# An antibody Fv against glycine cleavage system H protein, replacement by replacement

The starting design was an antibody Fv modelled against an acidic patch of strands and loops on glycine cleavage system H protein.

Target sequence: MKLLPELKYSKDHEWVKVIDGDVVYIGITDYAQDQLGEILFVETPEVEDTVTKGVDFGVVESSKVASDLISPVNGEVLEVNEKLEDEPECINEDPYENWILKVKLADVAELDTLLSDKEYEAGLE

Starting design: VH: QVQLVQSGAEVKKPGSSVKVSCKASGGSFSRAYIHWVRQAPGQGLEWIGRIGVRSGKTNYNQKFKGRATITADKSTSTAYMELSSLRSEDTAVYYCARPGPKSRLSLDYWGQGTLVTVSS VL: QIQLTQSPSSLSASVGDRVTITCSASSSVLPIYWYQQKPGKAPKAWIYYTDNLESGVPSRFSGSGSGTDYTLTISSLQPEDFATYYCQQMNVKPSTFGGGTKVEIK

Here is the predicted structure of the unmutated complex.
Amino acid sequence: MKLLPELKYSKDHEWVKVIDGDVVYIGITDYAQDQLGEILFVETPEVEDTVTKGVDFGVVESSKVASDLISPVNGEVLEVNEKLEDEPECINEDPYENWILKVKLADVAELDTLLSDKEYEAGLE
Amino acid sequence: QVQLVQSGAEVKKPGSSVKVSCKASGGSFSRAYIHWVRQAPGQGLEWIGRIGVRSGKTNYNQKFKGRATITADKSTSTAYMELSSLRSEDTAVYYCARPGPKSRLSLDYWGQGTLVTVSS
Amino acid sequence: QIQLTQSPSSLSASVGDRVTITCSASSSVLPIYWYQQKPGKAPKAWIYYTDNLESGVPSRFSGSGSGTDYTLTISSLQPEDFATYYCQQMNVKPSTFGGGTKVEIK
């Protein structure tokens, strides 16, 4: 199981990467893609939609299960990763390269409420 | 509850085009994928293609490449399938369908079907 | 593209019989979806993820399989079960359906 120490994590198996000040990428962890198996479909919101911490914004679906994507932050969707419509399995290959959303945070301070890699890993056990 | 209501039956001449509509109600149309499936008389089901309403991206069965055009209008919650250069073998019932809440890949909701008859 | 071959293409059986329908894929797929269609009606989603019954589907129905070989089974056939059943894969583009299996009551 791979974890990146520079990322923040949620208990819902999503990671947050700061790109620039209040702009982040969001994706699912290596643990999550491994538990799901081969990913066949990813449902995303629209650009300009609002995402709300703890509220689903989409779905990731494998050959055996559909799981909600739960936003780790509050913010506005700046981009969706359009590659995932045609090649969702790229998340299995590298979940940290293949982000799902680019989000402008409502409040940068909320990043301090997210889990470190160590805190996230401890919750898996 | 999700409902899909299609336009009425059509009779067309060879070489012409038909555009079938599929009006959705209930559920989120903007995040839906709308599929089109046809069934010739006495035959099985044949997938034509789909549109992701949010992105506008389409995927087509290669068999219909260049003849089928699938579109969606978010403001009216309506998807369309246009089939051009019609031939007699295009006589079929055309269905729209979309996934439900449990799987985005299972086609849970179907329109009532639109009979398109191509005859001279 | 993936060919799905259903067998048999049609069958006749008596009320109470156990009926098994097969769906064979030209290469490995997972999962398979099943649809029930009655004459003059649109198909109904019946089984998803190979073995999960859609809401309202009677427990006498079951699905199973993996890789290239899948089945739909009716443990005790009822008069309302006569229909044509189709398998579908969505794993590989384009999506494809099996040719259907027509179930008739003797």

Residues are numbered sequentially along each chain, not by an antibody scheme. Every structure and every effect on binding here was a computational prediction, not a measurement.

In the middle of the site, heavy-chain Ser103, Arg104 and Leu105 of CDR-H3 gathered around target Glu61 and covered target Leu40, Phe41 and Val59. Heavy-chain Tyr33 also lay against target Phe41, while CDR-H2 reached target Glu46, Glu82 and Glu85. Light-chain Tyr49 rested along target Ser63 to Ala66, and CDR-L3 met target Leu40 and Asp86.

## 1. Heavy-chain S103N

Heavy-chain Ser103, in CDR-H3, hydrogen-bonded to target Glu61. The predicted effect of S103N was strongly unfavorable for binding, so the starting design remained the incumbent. The variant could not be placed reliably on the target. Asparagine can also donate hydrogen bonds, so its extra bulk may have been the problem.

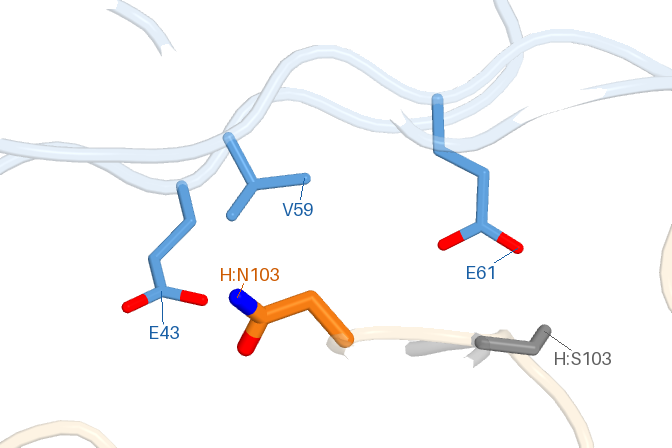
Heavy-chain S103N laid onto the earlier pose, with the old side chain gray, the new one orange, and target Glu43, Val59 and Glu61 blue. Only one of the repeated predictions is pictured each time, with dashes for its possible hydrogen bonds; a bond that most other predictions lack is treated as absent in the text.

## 2. Light-chain N91K

Light-chain Asn91, in CDR-L3, rested against target Leu40. In terms of predicted binding, N91K was an improvement over the incumbent and was carried forward. Lysine kept that contact and added a salt bridge to target Glu38. It probably suited the spot because its hydrocarbon stem could lie on the leucine while its charged tip reached the acid.

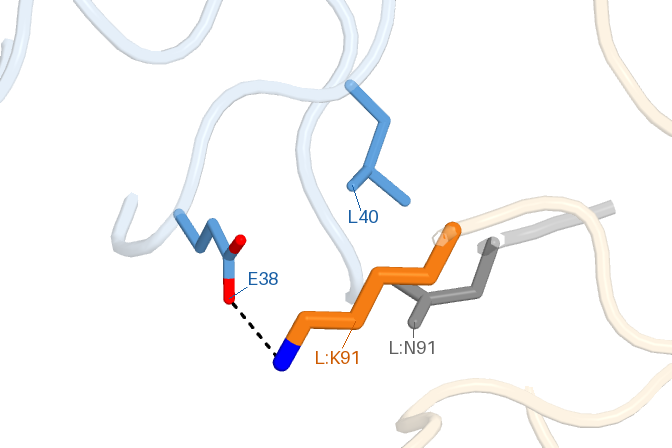
Light-chain N91K with target Glu38 and Leu40.

## 3. Light-chain K91M

The new light-chain Lys91, touching target Glu38 and Leu40, was changed to methionine. In this binder, K91M sharply reduced predicted binding, and lysine stayed. Methionine still met Leu40 but could not form the salt bridge. Since the two side chains are similar in size, the comparison pointed to the charged tip as the valuable part.

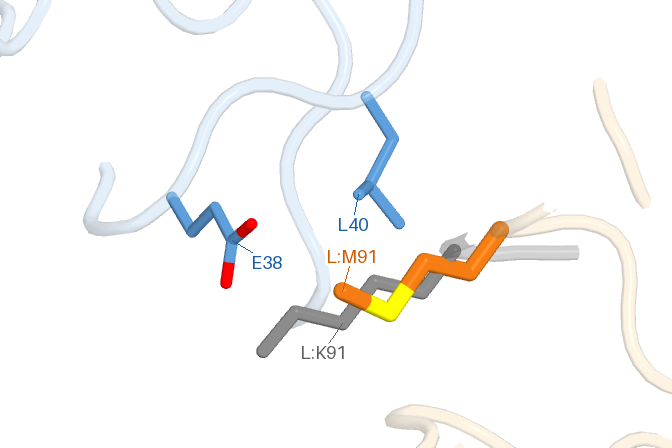
Light-chain K91M with target Glu38 and Leu40.

## 4. Heavy-chain P101E

Heavy-chain Pro101 sat in CDR-H3 without any consistent contact with the target. The computed effect of P101E on binding was about neutral, and proline was retained. Glutamate found no partner either, which may explain why an added negative charge was tolerated against so acidic a target.

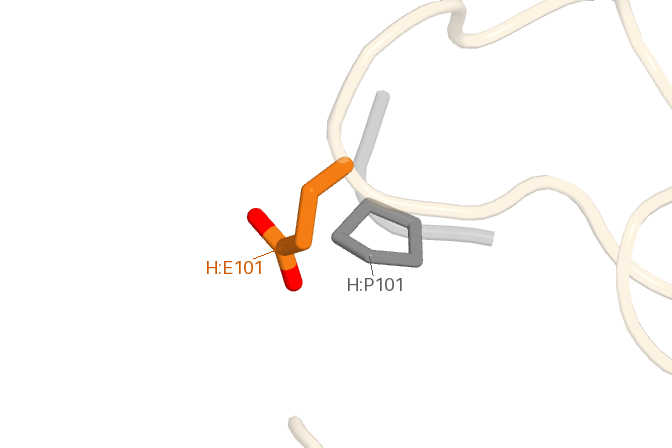
Heavy-chain P101E, with no target residue near enough to draw.

## 5. Light-chain Y49V

Valine replaced light-chain Tyr49 in CDR-L2, which had lain against target Glu61, Lys64 and Val65 and hydrogen-bonded to Glu61 and the backbone of target Ala66. The predicted outcome for binding was an improvement, making this variant the incumbent.

Valine touched only target Lys64, but light-chain Tyr33 picked up a hydrogen bond to target Glu61. Elsewhere, heavy-chain Lys74 lost its salt bridge to target Glu46, and light-chain Lys93 its hydrogen bond to the target Glu85 backbone. The new partner for Glu61 may have compensated, though the contacts did not really explain a net gain.

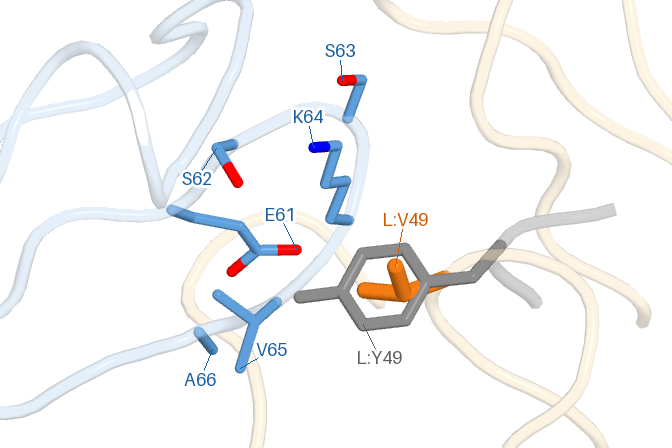
Light-chain Y49V with target Glu61 through Ala66.

## 6. Heavy-chain S103D

Heavy-chain Ser103 still hydrogen-bonded to target Glu61 when aspartate took its place. The computed effect was highly unfavorable for binding, and the incumbent stood. No trustworthy pose emerged. A plausible reason is that a small hydrogen-bond donor had become a larger carboxylate facing another carboxylate.

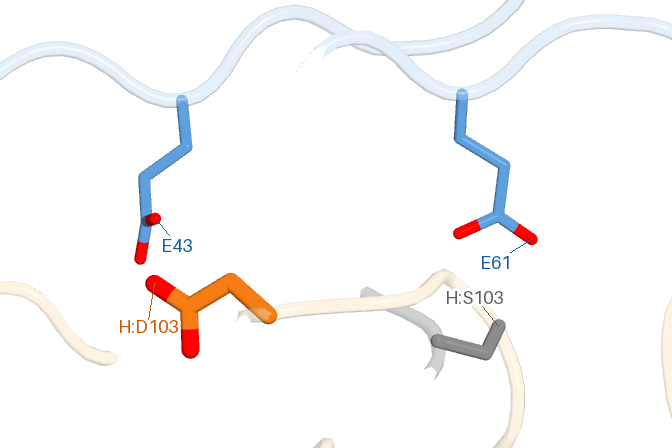
Heavy-chain S103D laid onto the earlier pose, with target Glu43 and Glu61.

## 7. Heavy-chain S30I/Y33D with light-chain L30Y

In CDR-H1, heavy-chain Ser30 hydrogen-bonded to target Glu46, while heavy-chain Tyr33 leaned on target Phe41 and Glu85 and hydrogen-bonded to the latter. Light-chain Leu30, in CDR-L1, touched target Ser63. In terms of predicted binding, the combination was a long step backward from the incumbent and was dropped.

Its placement was too uncertain for contacts to be read. Trading an aromatic ring for an acid near target Glu85 was one suspect, but the three replacements could not be separated.

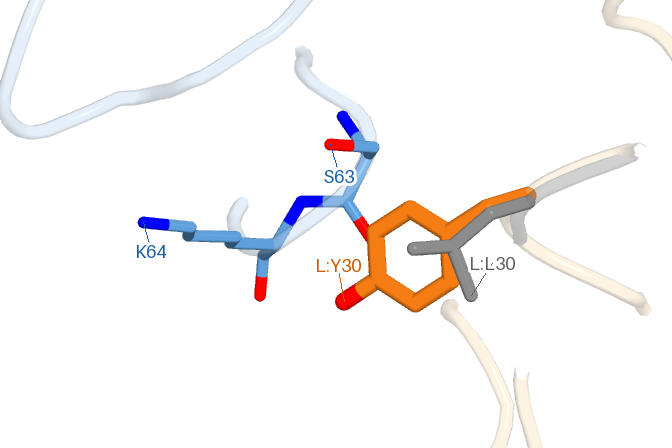
Light-chain L30Y laid onto the earlier pose, with target Ser63 and Lys64.

## 8. Heavy-chain G52T with light-chain V49Y/E54Q

Heavy-chain Gly52, in CDR-H2, only grazed target Glu85. In CDR-L2, light-chain Val49 touched target Lys64, and light-chain Glu54 had no lasting contact. In this binder, the three replacements together boosted predicted binding, and all were carried forward.

The restored tyrosine again lay along target Ser63 to Val65, hydrogen-bonding to target Glu61 and the Ala66 backbone. The threonine still just brushed Glu85, and the glutamine made no consistent contact. Nearby, heavy-chain Tyr33 left target Glu85 to hydrogen-bond with target Glu43, and heavy-chain Arg50 formed a salt bridge with Glu85. Heavy-chain Arg54 gained a hydrogen bond to the target Thr44 backbone, while heavy-chain Ser30 lost its bond to target Glu46.

Threonine may have repositioned its neighbours, and glutamine may have eased repulsion from the acidic target, but no single replacement could be credited.

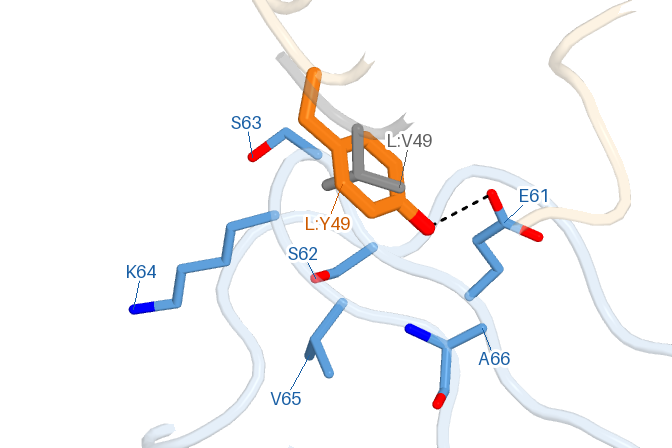
Light-chain V49Y with target Glu61 through Ala66.

## 9. Heavy-chain S103D/R104L with light-chain K93L

Heavy-chain Ser103 and the backbone of heavy-chain Arg104 hydrogen-bonded to target Glu61, and the arginine also covered target Phe41 and Val59 and paired with target Glu43. Light-chain Lys93, in CDR-L3, formed a salt bridge with target Asp86 and a hydrogen bond with the target Glu85 backbone. The modelled effect of the three replacements on binding was strongly negative, and none was kept.

No dependable pose was found. Removing two positive charges and adding a negative one probably matched this surface poorly, although S103D alone had already caused a large decline.

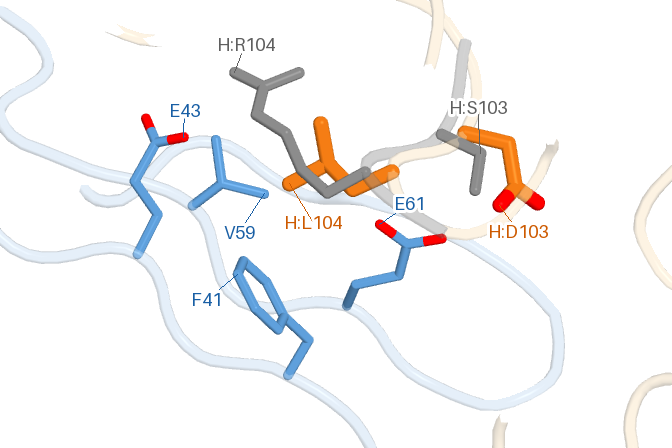
Heavy-chain S103D/R104L laid onto the earlier pose, with target Phe41, Glu43, Val59 and Glu61.

## 10. Heavy-chain Y33K

Lysine replaced heavy-chain Tyr33, which now sat against target Phe41 and Glu43 and hydrogen-bonded to Glu43. The predicted outcome for binding was a steep decline, so tyrosine stayed. The variant had no reliable placement. Positive charge apparently could not stand in for the ring beside Phe41, even with an acid close by.

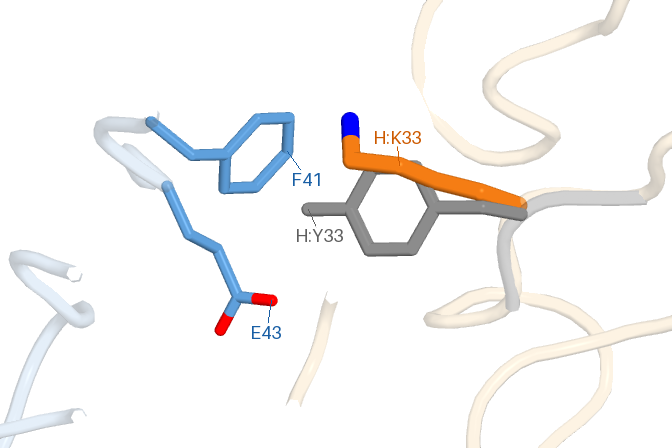
Heavy-chain Y33K laid onto the earlier pose, with target Phe41 and Glu43.

## 11. Heavy-chain Y33L

The same heavy-chain tyrosine, lying on target Phe41 and Glu43, next became leucine. The predicted effect was unfavorable for binding, and the incumbent held.

Leucine kept the Phe41 contact but lost Glu43. Heavy-chain Arg54 switched its salt bridge from target Glu46 to Glu43, and heavy-chain Arg31 paired with target Asp56. Hydrophobic contact seemed to do only part of the tyrosine's job.

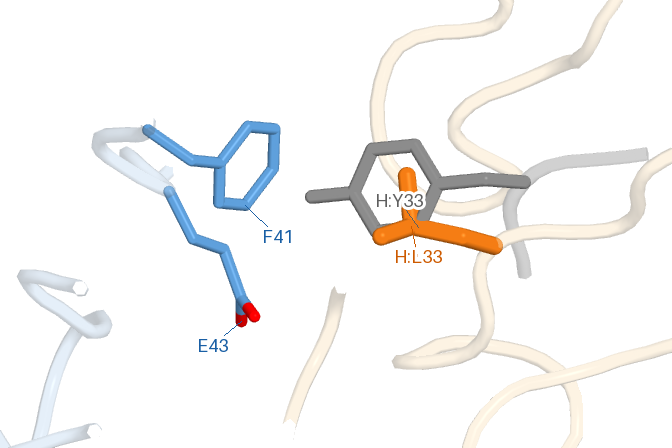
Heavy-chain Y33L with target Phe41 and Glu43.

## 12. Heavy-chain R54Q

Heavy-chain Arg54, in CDR-H2, formed a salt bridge with target Glu46 and hydrogen-bonded to the target Thr44 backbone. In terms of predicted binding, R54Q was neither a clear gain nor a clear loss, and arginine was retained.

Glutamine simply rested against Glu46. Meanwhile, heavy-chain Arg31 paired with target Glu43, and the backbone of heavy-chain Ser55 hydrogen-bonded to Glu46, perhaps offsetting what was lost.

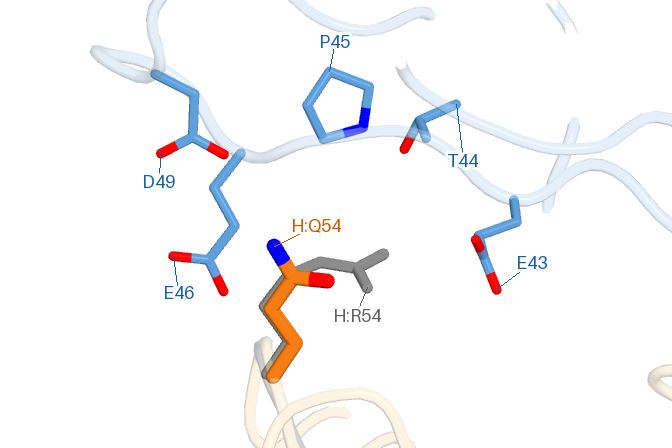
Heavy-chain R54Q with target Glu43 through Glu46 and Asp49.

## 13. Heavy-chain R54Y/S103T/L105F

Heavy-chain Arg54 engaged target Thr44 and Glu46, heavy-chain Ser103 bonded to target Glu61, and heavy-chain Leu105 nestled against target Leu40, Phe41 and Glu61. In this binder, R54Y/S103T/L105F greatly reduced predicted binding and was discarded.

The pose was too doubtful to assign new contacts. Both CDR-H3 replacements added bulk near Glu61, so crowding was plausible, but a cost from R54Y could not be excluded.

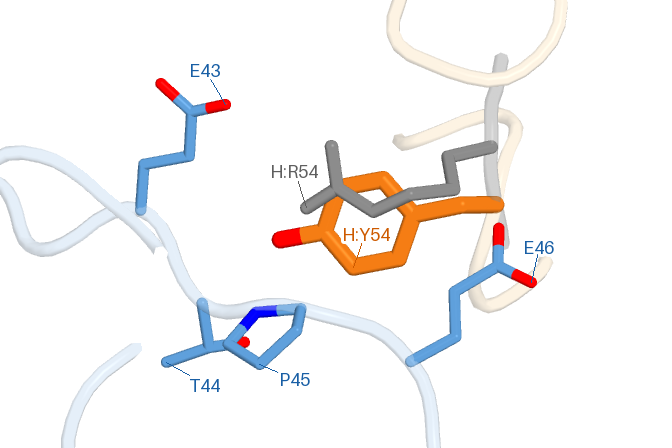
Heavy-chain R54Y with target Glu43 through Glu46.

## 14. Light-chain K91Y

Light-chain Lys91 paired with target Glu38 and lay on target Leu40. The computed effect of K91Y on binding was negative, and lysine stayed.

Tyrosine touched both residues and hydrogen-bonded to Glu38, while heavy-chain Arg31 gained a salt bridge to target Glu43. Taken with asparagine and methionine, this suggested that neutral side chains, even hydrogen-bonding ones, served Glu38 less well than a positive charge.

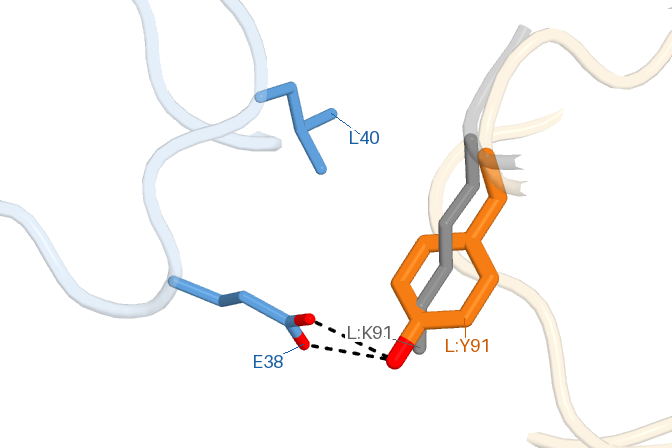
Light-chain K91Y with target Glu38 and Leu40.

## 15. Heavy-chain T52N

Asparagine replaced heavy-chain Thr52, which made only glancing contact with target Glu85. The predicted outcome for binding was a decline, so threonine was kept.

Asparagine gained a hydrogen bond to Glu85, but heavy-chain Tyr33 lost its bond to target Glu43, and heavy-chain Arg54 its salt bridge to target Glu46. This position may have mattered more for arranging its neighbours than for its own contact.

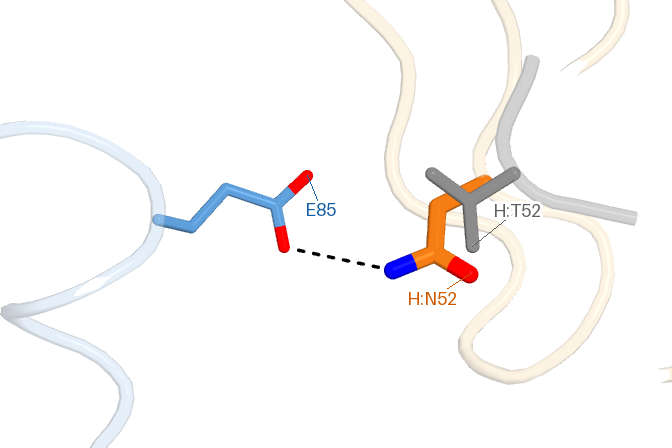
Heavy-chain T52N with target Glu85.

## 16. Heavy-chain Y33W

Heavy-chain Tyr33, resting on target Phe41 and hydrogen-bonded to target Glu43, became tryptophan. The predicted effect was severely unfavorable for binding, and the incumbent remained.

Tryptophan touched both residues but made no hydrogen bond. Heavy-chain Arg50 lost its salt bridge to target Glu85, and heavy-chain Arg54 its polar links to target Thr44 and Glu46. The larger ring probably disturbed the fit of the adjoining CDR-H2.

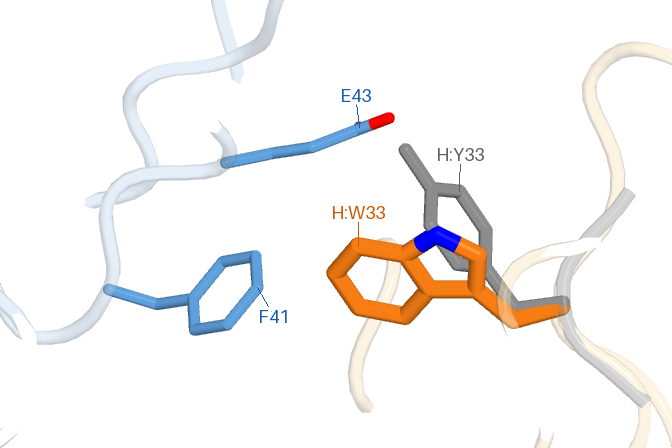
Heavy-chain Y33W, with the old binder laid onto the new pose beside target Phe41 and Glu43.

## The best design and what this target wanted

Variant 8 was the best overall, with predicted binding far better than the start and a confidently modelled interface. Its net changes were heavy-chain G52T and light-chain E54Q/N91K.

Final design: VH: QVQLVQSGAEVKKPGSSVKVSCKASGGSFSRAYIHWVRQAPGQGLEWIGRITVRSGKTNYNQKFKGRATITADKSTSTAYMELSSLRSEDTAVYYCARPGPKSRLSLDYWGQGTLVTVSS VL: QIQLTQSPSSLSASVGDRVTITCSASSSVLPIYWYQQKPGKAPKAWIYYTDNLQSGVPSRFSGSGSGTDYTLTISSLQPEDFATYYCQQMKVKPSTFGGGTKVEIK

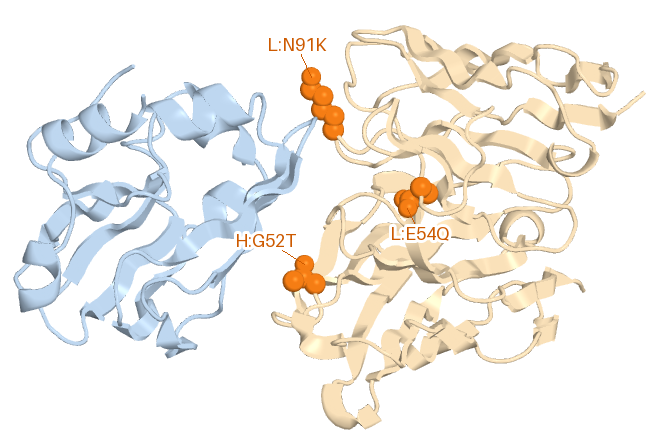
The final complex, with the target pale blue, the binder pale orange, and side chains that differ from the start as orange spheres.

The predictions favored side chains that covered target Leu40, Phe41 and Val59 while offering positive charges or hydrogen-bond donors to the surrounding acids. The clearest preferences were lysine at light-chain 91 for target Glu38, a small serine at heavy-chain 103 for target Glu61, and tyrosine at heavy-chain 33 for target Phe41 and Glu43. Heavy-chain Arg104 and Leu105 also sat at the centre of the modelled interface, though neither was changed alone.

Threonine was preferred to asparagine at heavy-chain 52. There was more freedom at heavy-chain 54 and 101, and both valine and tyrosine at light-chain 49 appeared in improved variants.

The predictions argued against larger or acidic residues at heavy-chain 103, losing the charge at light-chain 91, and lysine, leucine or tryptophan at heavy-chain 33. They also favored preserving the surrounding polar network over adding a local hydrogen bond at its expense.